The target was a bacterial nucleotidyltransferase domain-containing protein.

Target sequence: MVENQTGQPDQAEPRRYDALAAAEHIPEMVDRIVAAFDPAKIILFGSHARGDAHRWSDVDLLVVFDEAVDIREMTVAIRRVLRDIPAPKDIVVTDTAHLAEHGREIGTVFRPALRTGRVLYERT

Starting minibinder sequence: MRYKLFIFYKDDKPIVFARDDDGNVYDLTEKKTFIVNGKTYDLEELEELDDMGLLSDVEVSGV

Predicted complex (target, then binder):
Amino acid sequence: MVENQTGQPDQAEPRRYDALAAAEHIPEMVDRIVAAFDPAKIILFGSHARGDAHRWSDVDLLVVFDEAVDIREMTVAIRRVLRDIPAPKDIVVTDTAHLAEHGREIGTVFRPALRTGRVLYERT
Amino acid sequence: MRYKLFIFYKDDKPIVFARDDDGNVYDLTEKKTFIVNGKTYDLEELEELDDMGLLSDVEVSGV
Repeated sequence: MVENQTGQPDQAEPRRYDALAAAEHIPEMVDRIVAAFDPAKIILFGSHARGDAHRWSDVDLLVVFDEAVDIREMTVAIRRVLRDIPAPKDIVVTDTAHLAEHGREIGTVFRPALRTGRVLYERT
Repeated sequence: MRYKLFIFYKDDKPIVFARDDDGNVYDLTEKKTFIVNGKTYDLEELEELDDMGLLSDVEVSGV
């Protein structure tokens, strides 16, 4: 194992592959989710929405459906269509009714997503 | 030590990265097996965990 310059564990050296920041992939992530699952809305939250993200910061997406869905199954399905996009991802699935009921609860992901998130897609 | 693992494909070849809390990223691609939270996984099993979102904050040996 090659230690870094201070005796730390080996780390990924920048290679040709990592030339693009995670944020560069957000439009494609949105397009794929919309095409495959037809959600009502997609909200970007977290550091990318705040503007303080760095190269490997998670792309945090709240994906909102019109009707209740199986949260676990839908999350897996979404992550699978994004599998070959080279960015760390954090996918949260909800529906309009749940968001209306719980969207202001302190300590949930919904509150900051609604307050400081950026709507990247909303069905007319 | 705790990491986020994430897996993606380039030219049909898997790339497996571990990111620590400081944002350092380590390339684990050449490993054949991965020890996550004390259990050993091959790549296909690791991909299943990644699809389920279960690799966001895990202990990984040998990073």

All structures were computed rather than measured, so every effect on binding described here is a prediction.

Round 1 applied F6M+Y26F+D51Q to the starting design. Binder Phe6 had rested against target Trp56 and Pro88, Tyr26 had grazed target residues 10 to 12, and Asp51 had formed salt bridges with target Arg80 and Arg83. The modelled interaction got weaker, and the starting design was kept. No reliable binding arrangement emerged. Losing an aromatic ring or a negative charge could have mattered, but the effects could not be separated.

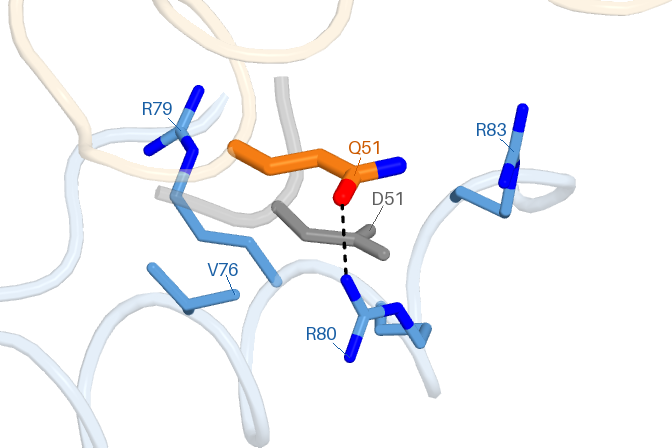
D51Q is shown with the old side chain in gray, the new one in orange, and target Val76, Arg79, Arg80 and Arg83 in blue. Throughout, dashed lines are the polar contacts of just the one model drawn; the text counts only contacts that most of the models share.

Round 2 introduced E47Q in the binder's helix, where Glu47 had made no lasting contact with the target. By the model, this variant was more likely to bind, and it became the best design so far. Gln47 lay against target Arg83, a new contact that may have accounted for the gain.

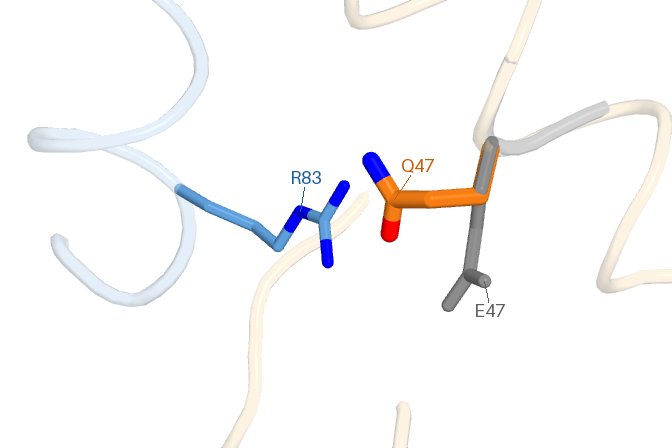
E47Q is shown beside target Arg83.

Round 3 tested D51E, lengthening the helix residue that had paired with target Arg80 and Arg83. The modelled interaction weakened, so Asp51 stayed. Glu51 retained only the Arg80 salt bridge, and the binder shifted. Its Tyr9 gained a backbone hydrogen bond to target Arg83, but Gln47 left that residue, and Lys4 lost its packing on target Asp58 and its hydrogen bond to the Lys89 backbone. The shorter acid apparently fitted the arginine pair better.

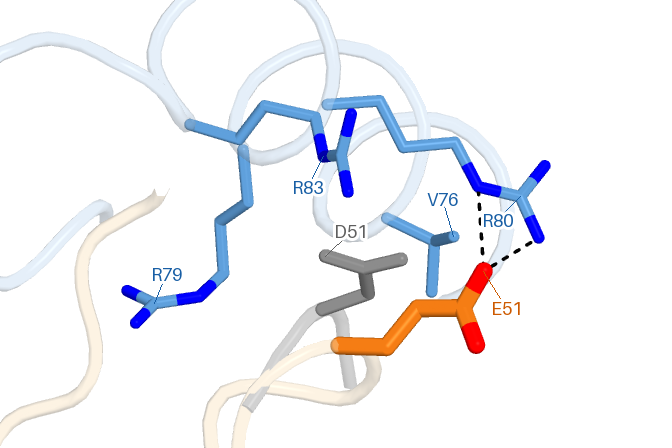
D51E is shown with target Val76, Arg79, Arg80 and Arg83.

Round 4 combined F8L+R19A+Q47N. Binder Phe8 had contacted target Tyr17 and Pro86, and Gln47 had touched Arg83. Binder Arg19 had lain against target Trp56, hydrogen-bonded to its backbone and formed a salt bridge with Asp58. The model made binding far less likely, and the variant was dropped. It could not be placed on the target with confidence. Shortening these side chains together probably removed too much of the interface, although none could be blamed individually.

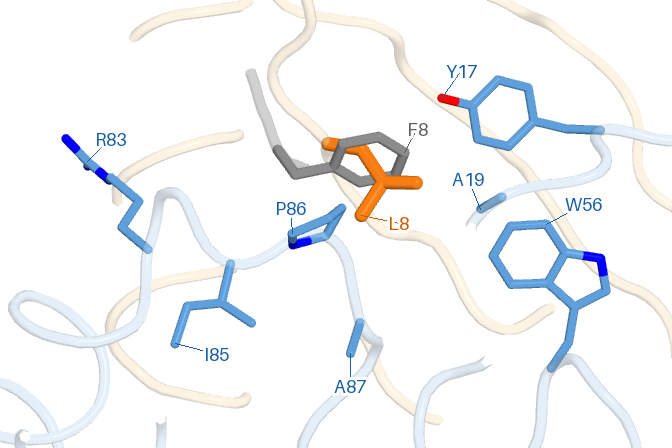
F8L is shown among target residues including Tyr17, Trp56 and Pro86.

Round 5 made the replacement D57N in a binder strand, where Asp57 had no steady target contact. The modelled interaction was essentially unchanged, and the replacement was not adopted. Asn57 also stayed clear of the target, so the charge seemed unimportant in this background.

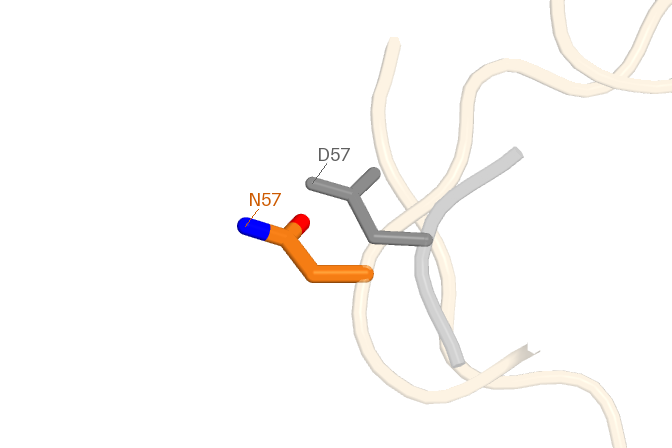
D57N is shown with no target residue close enough to be drawn.

Round 6 examined Y9E in the binder's first strand, where Tyr9 had leaned on target Arg83. The variant was less likely to bind, by the model, and was set aside. Glu9 formed a backbone hydrogen bond with Arg83 and touched target Asp84. As the binder moved, its Phe8 reached target Ile85, while Lys4 lost its packing on Asp58 and its bond to Lys89. Exchanging a ring that could cover the arginine for an acid beside another acid may have been unfavorable.

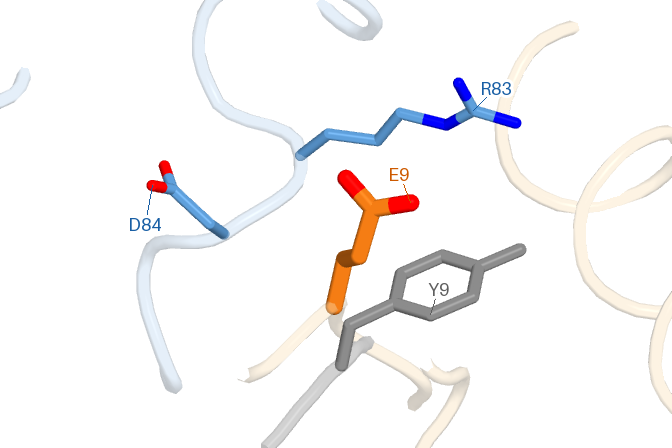
Y9E is shown with target Arg83 and Asp84.

Round 7 brought together F17M+Q47E+D50N. Binder Phe17 had touched target Tyr17 and Trp56, Gln47 had rested on Arg83, and Asp50 had held Arg79 through a salt bridge and a backbone hydrogen bond. The modelled interaction got stronger, making this the best design so far. Neither Met17 nor the restored Glu47 contacted the target steadily, while Asn50 kept the backbone bond and replaced the salt bridge with a hydrogen bond. The binder repositioned, adding packing between its Phe6 and target Ala87 and a backbone bond between its Tyr9 and target Arg83. Binder Lys4 lost its hold on target Asp58 and Lys89. The new placement may have outweighed these losses, but no single replacement could be credited.

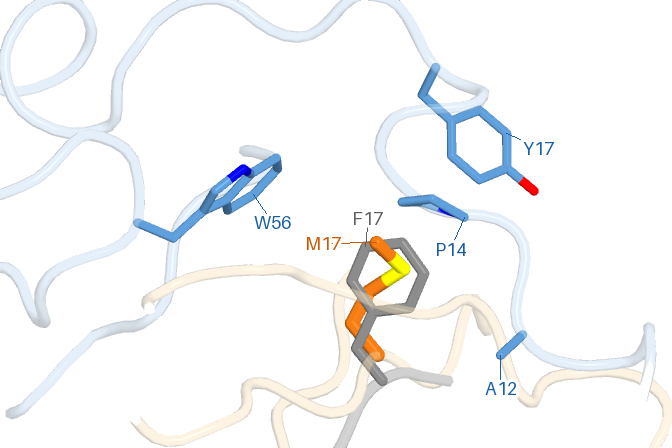
F17M is shown with target Ala12, Pro14, Tyr17 and Trp56.

Round 8 reversed a charge with E44K, at a helix position that had not engaged the target. Predicted binding stayed about level, and Glu44 was retained. Lys44 found no partner either. The salt bridge between binder Asp51 and target Arg80 disappeared without evident cost, suggesting that it was not essential in this arrangement.

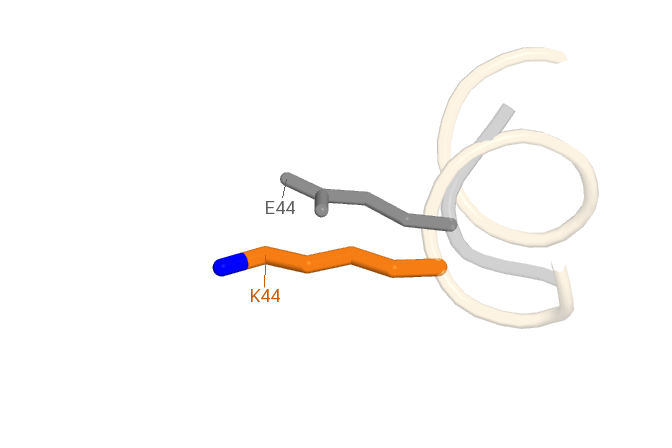
E44K is shown with no target residue within drawing range.

Round 9 tested G23A+V25Y+K31V. Binder Val25 had packed against target Trp56, Gly23 had brushed the same residue, and Lys31 had lightly touched target Gln11. The modelled interaction became weaker, and none of these was carried forward. Tyr25 kept the Trp56 contact and added a hydrogen bond to its backbone, Ala23 made no steady contact, and Val31 only skimmed target Val2. Binder Arg19 no longer lay against Trp56. The larger tyrosine may have crowded that site, although its effect was not isolated.

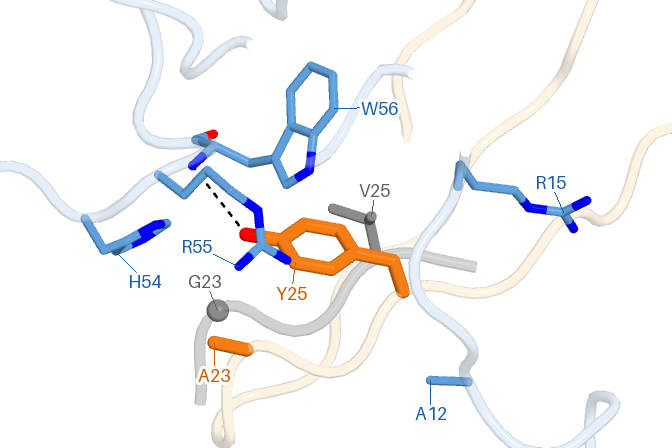
V25Y and G23A are shown near target Ala12, Arg15, His54, Arg55 and Trp56.

Round 10 placed I15K in the binder's second strand, where Ile15 had made slight contact with target Tyr17. By the model, binding was about as likely as before, so Ile15 remained. Lys15 had no lasting partner, but a shift brought binder Asn24 onto target Arg16 and gave binder Val25 a backbone hydrogen bond with target Tyr17. These contacts may have offset the small loss.

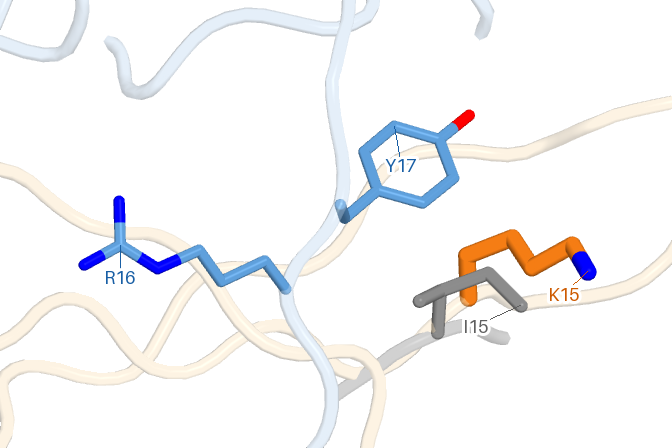
I15K is shown beside target Arg16 and Tyr17.

Round 11 made the conservative replacement L28I in a binder loop that lacked steady target contact at this position. The modelled interaction held steady, and Leu28 was kept. Ile28 was likewise unengaged, which probably explained the tolerance, although the binder moved and its Arg19 stopped packing on target Trp56.

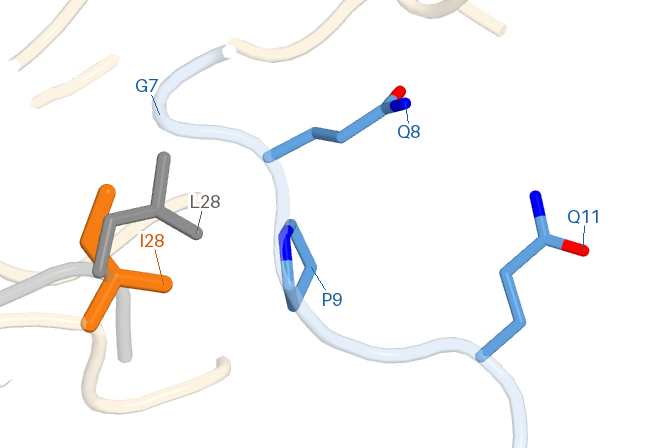
L28I is shown near target Gly7, Gln8, Pro9 and Gln11.

Round 12 enlarged an aromatic residue with F6W. Binder Phe6 had been sitting against target Trp56, Ala87 and Pro88. The model indicated no appreciable change in binding, and Phe6 stayed. Trp6 preserved the Trp56 and Pro88 contacts and traded Ala87 for a hydrogen bond to the backbone of target Pro86. Either ring appeared able to cover this nonpolar patch.

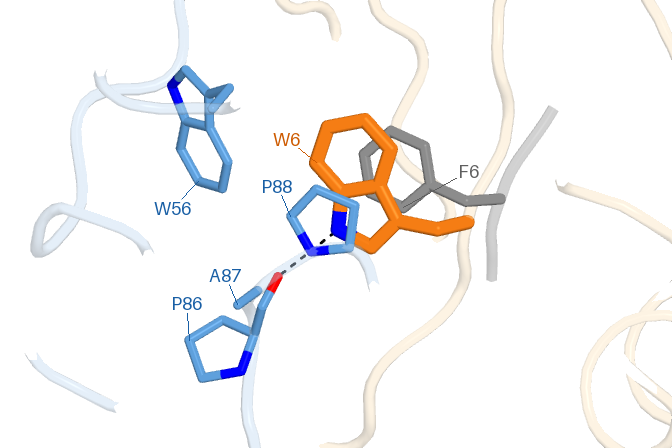
F6W is shown with target Trp56, Pro86, Ala87 and Pro88.

Round 13 applied F6A, reducing the same side chain on target Trp56, Ala87 and Pro88 to a methyl group. The modelled interaction got much weaker, and the replacement was discarded. Ala6 reached only Pro88, and a recovered salt bridge between binder Lys4 and target Asp58 did not compensate. Together with the tryptophan result, this suggested that the position needed a broad side chain reaching Trp56.

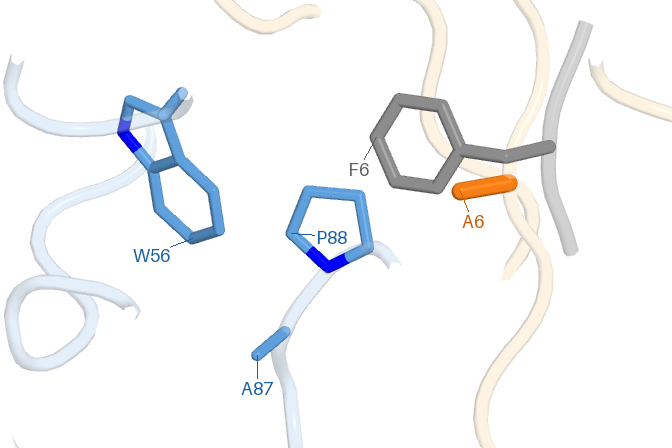
F6A is shown with target Trp56, Ala87 and Pro88.

Round 14 introduced I15D at the strand position that had just grazed target Tyr17. The variant was much less likely to bind, by the model, and Ile15 was again retained. Asp15 made no steady contact, binder Phe6 lost target Ala87, and binder Tyr9 gained target Asp84. These modest changes did not explain the drop. Since lysine had been tolerated, the cause may have been aspartate's negative charge or its poor suitability for a β-strand.

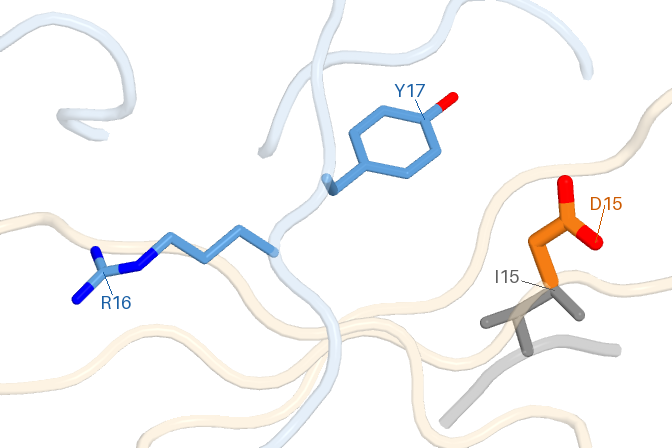
I15D is shown beside target Arg16 and Tyr17.

Round 15 combined F6I+M52L+G53E. Binder Phe6 had covered target Trp56, Ala87 and Pro88, Met52 had loosely touched Arg72, Thr75, Val76 and Arg79, and Gly53 had brushed Arg79. The modelled interaction was far weaker, and all three were rejected. No dependable complex was obtained. Loss of the ring at position 6 was a plausible cause, but the other replacements could also have contributed.

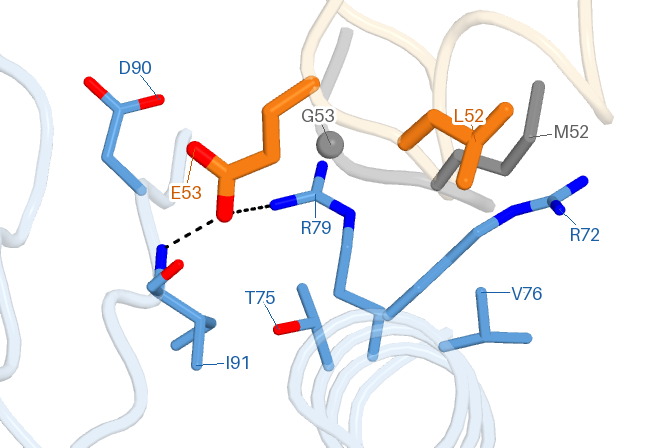
G53E and M52L are shown near target residues including Arg72, Val76, Arg79 and Asp90.

Round 16 repeated D57N, now in the design from round 7, where Asp57 still had no steady target contact. By the model, binding became far more likely, and this variant became the best design so far. Asn57 itself remained out of contact, but the binder shifted. Its Lys4 regained packing and a salt bridge with target Asp58 and settled against Pro88, while Asn50 gave up a hydrogen bond to target Arg79. Removing the acid may have freed Lys4 to engage the target. The neutral result in round 5, when Lys4 was already engaged, fitted this interpretation.

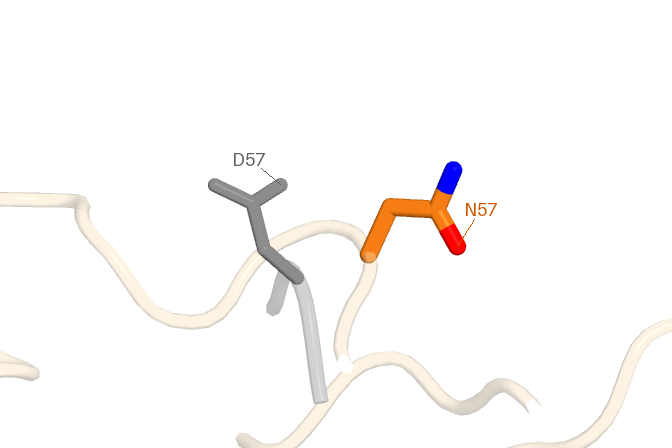
D57N is shown on the binder, with no target residue near enough to appear.

Round 17 tested F8A, where binder Phe8 had lain against target Tyr17, Trp56 and Pro86. The modelled interaction weakened sharply, so Phe8 was kept. Ala8 touched only Pro86, and the binder slid, detaching its Lys4 from target Asp58 and Pro88. New contacts from binder Tyr9, Met17 and Val25 to target Asp84, Pro86 and Tyr17, respectively, did not make up the loss. The ring probably anchored the strand by spanning the target's aromatic residues and proline.

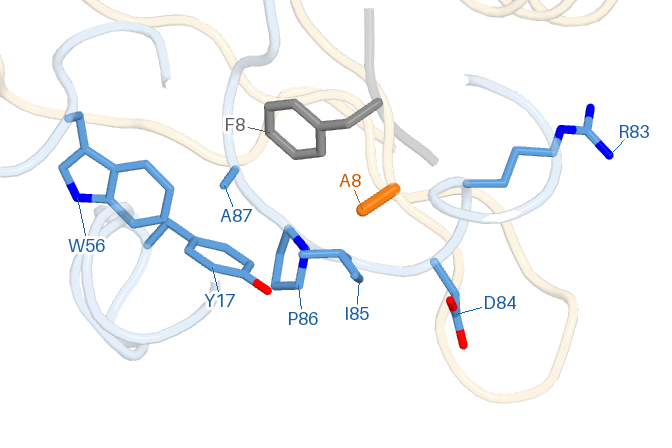
F8A is shown among target residues including Tyr17, Trp56 and Pro86.

The best design overall came from round 16 and carried F17M+D50N+D57N, with position 47 back at its original glutamate. Its modelled interaction was far stronger than that of the starting design, and its interface was predicted with confidence.

Final minibinder sequence: MRYKLFIFYKDDKPIVMARDDDGNVYDLTEKKTFIVNGKTYDLEELEELNDMGLLSNVEVSGV

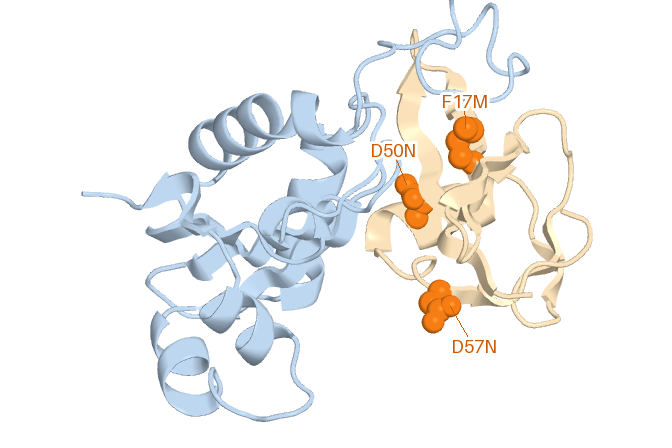
The final complex is shown with the target in pale blue, the binder in pale orange, and side chains differing from the start as orange spheres.

Overall, the predictions favored a binder strand presenting large aromatic side chains to the target surface formed by Tyr17, Trp56 and Pro86 to Pro88. Binder position 6 accepted phenylalanine or tryptophan, and position 8 favored phenylalanine over alanine. Binder Val25 and Arg19 added packing on Trp56, though neither was tested alone.

Around this core, the favored design placed the positive charges of Arg19 and Lys4 against target Asp58, with Lys4 also reaching Asp90 and the Lys89 backbone. Along the target's arginine-rich face, it used Tyr9 on Arg83, the short acid Asp51 on Arg80, the backbone of Asn50 on Arg79, and Met52 on Val76. Neutral asparagine at binder position 57 was favored indirectly, and only in the later background.

The predictions argued against alanine at binder positions 6 and 8, glutamate at 9 and 51, and aspartate at 15. Added hydrogen bonds did not by themselves improve predicted binding, whereas removing either anchoring ring reduced it greatly.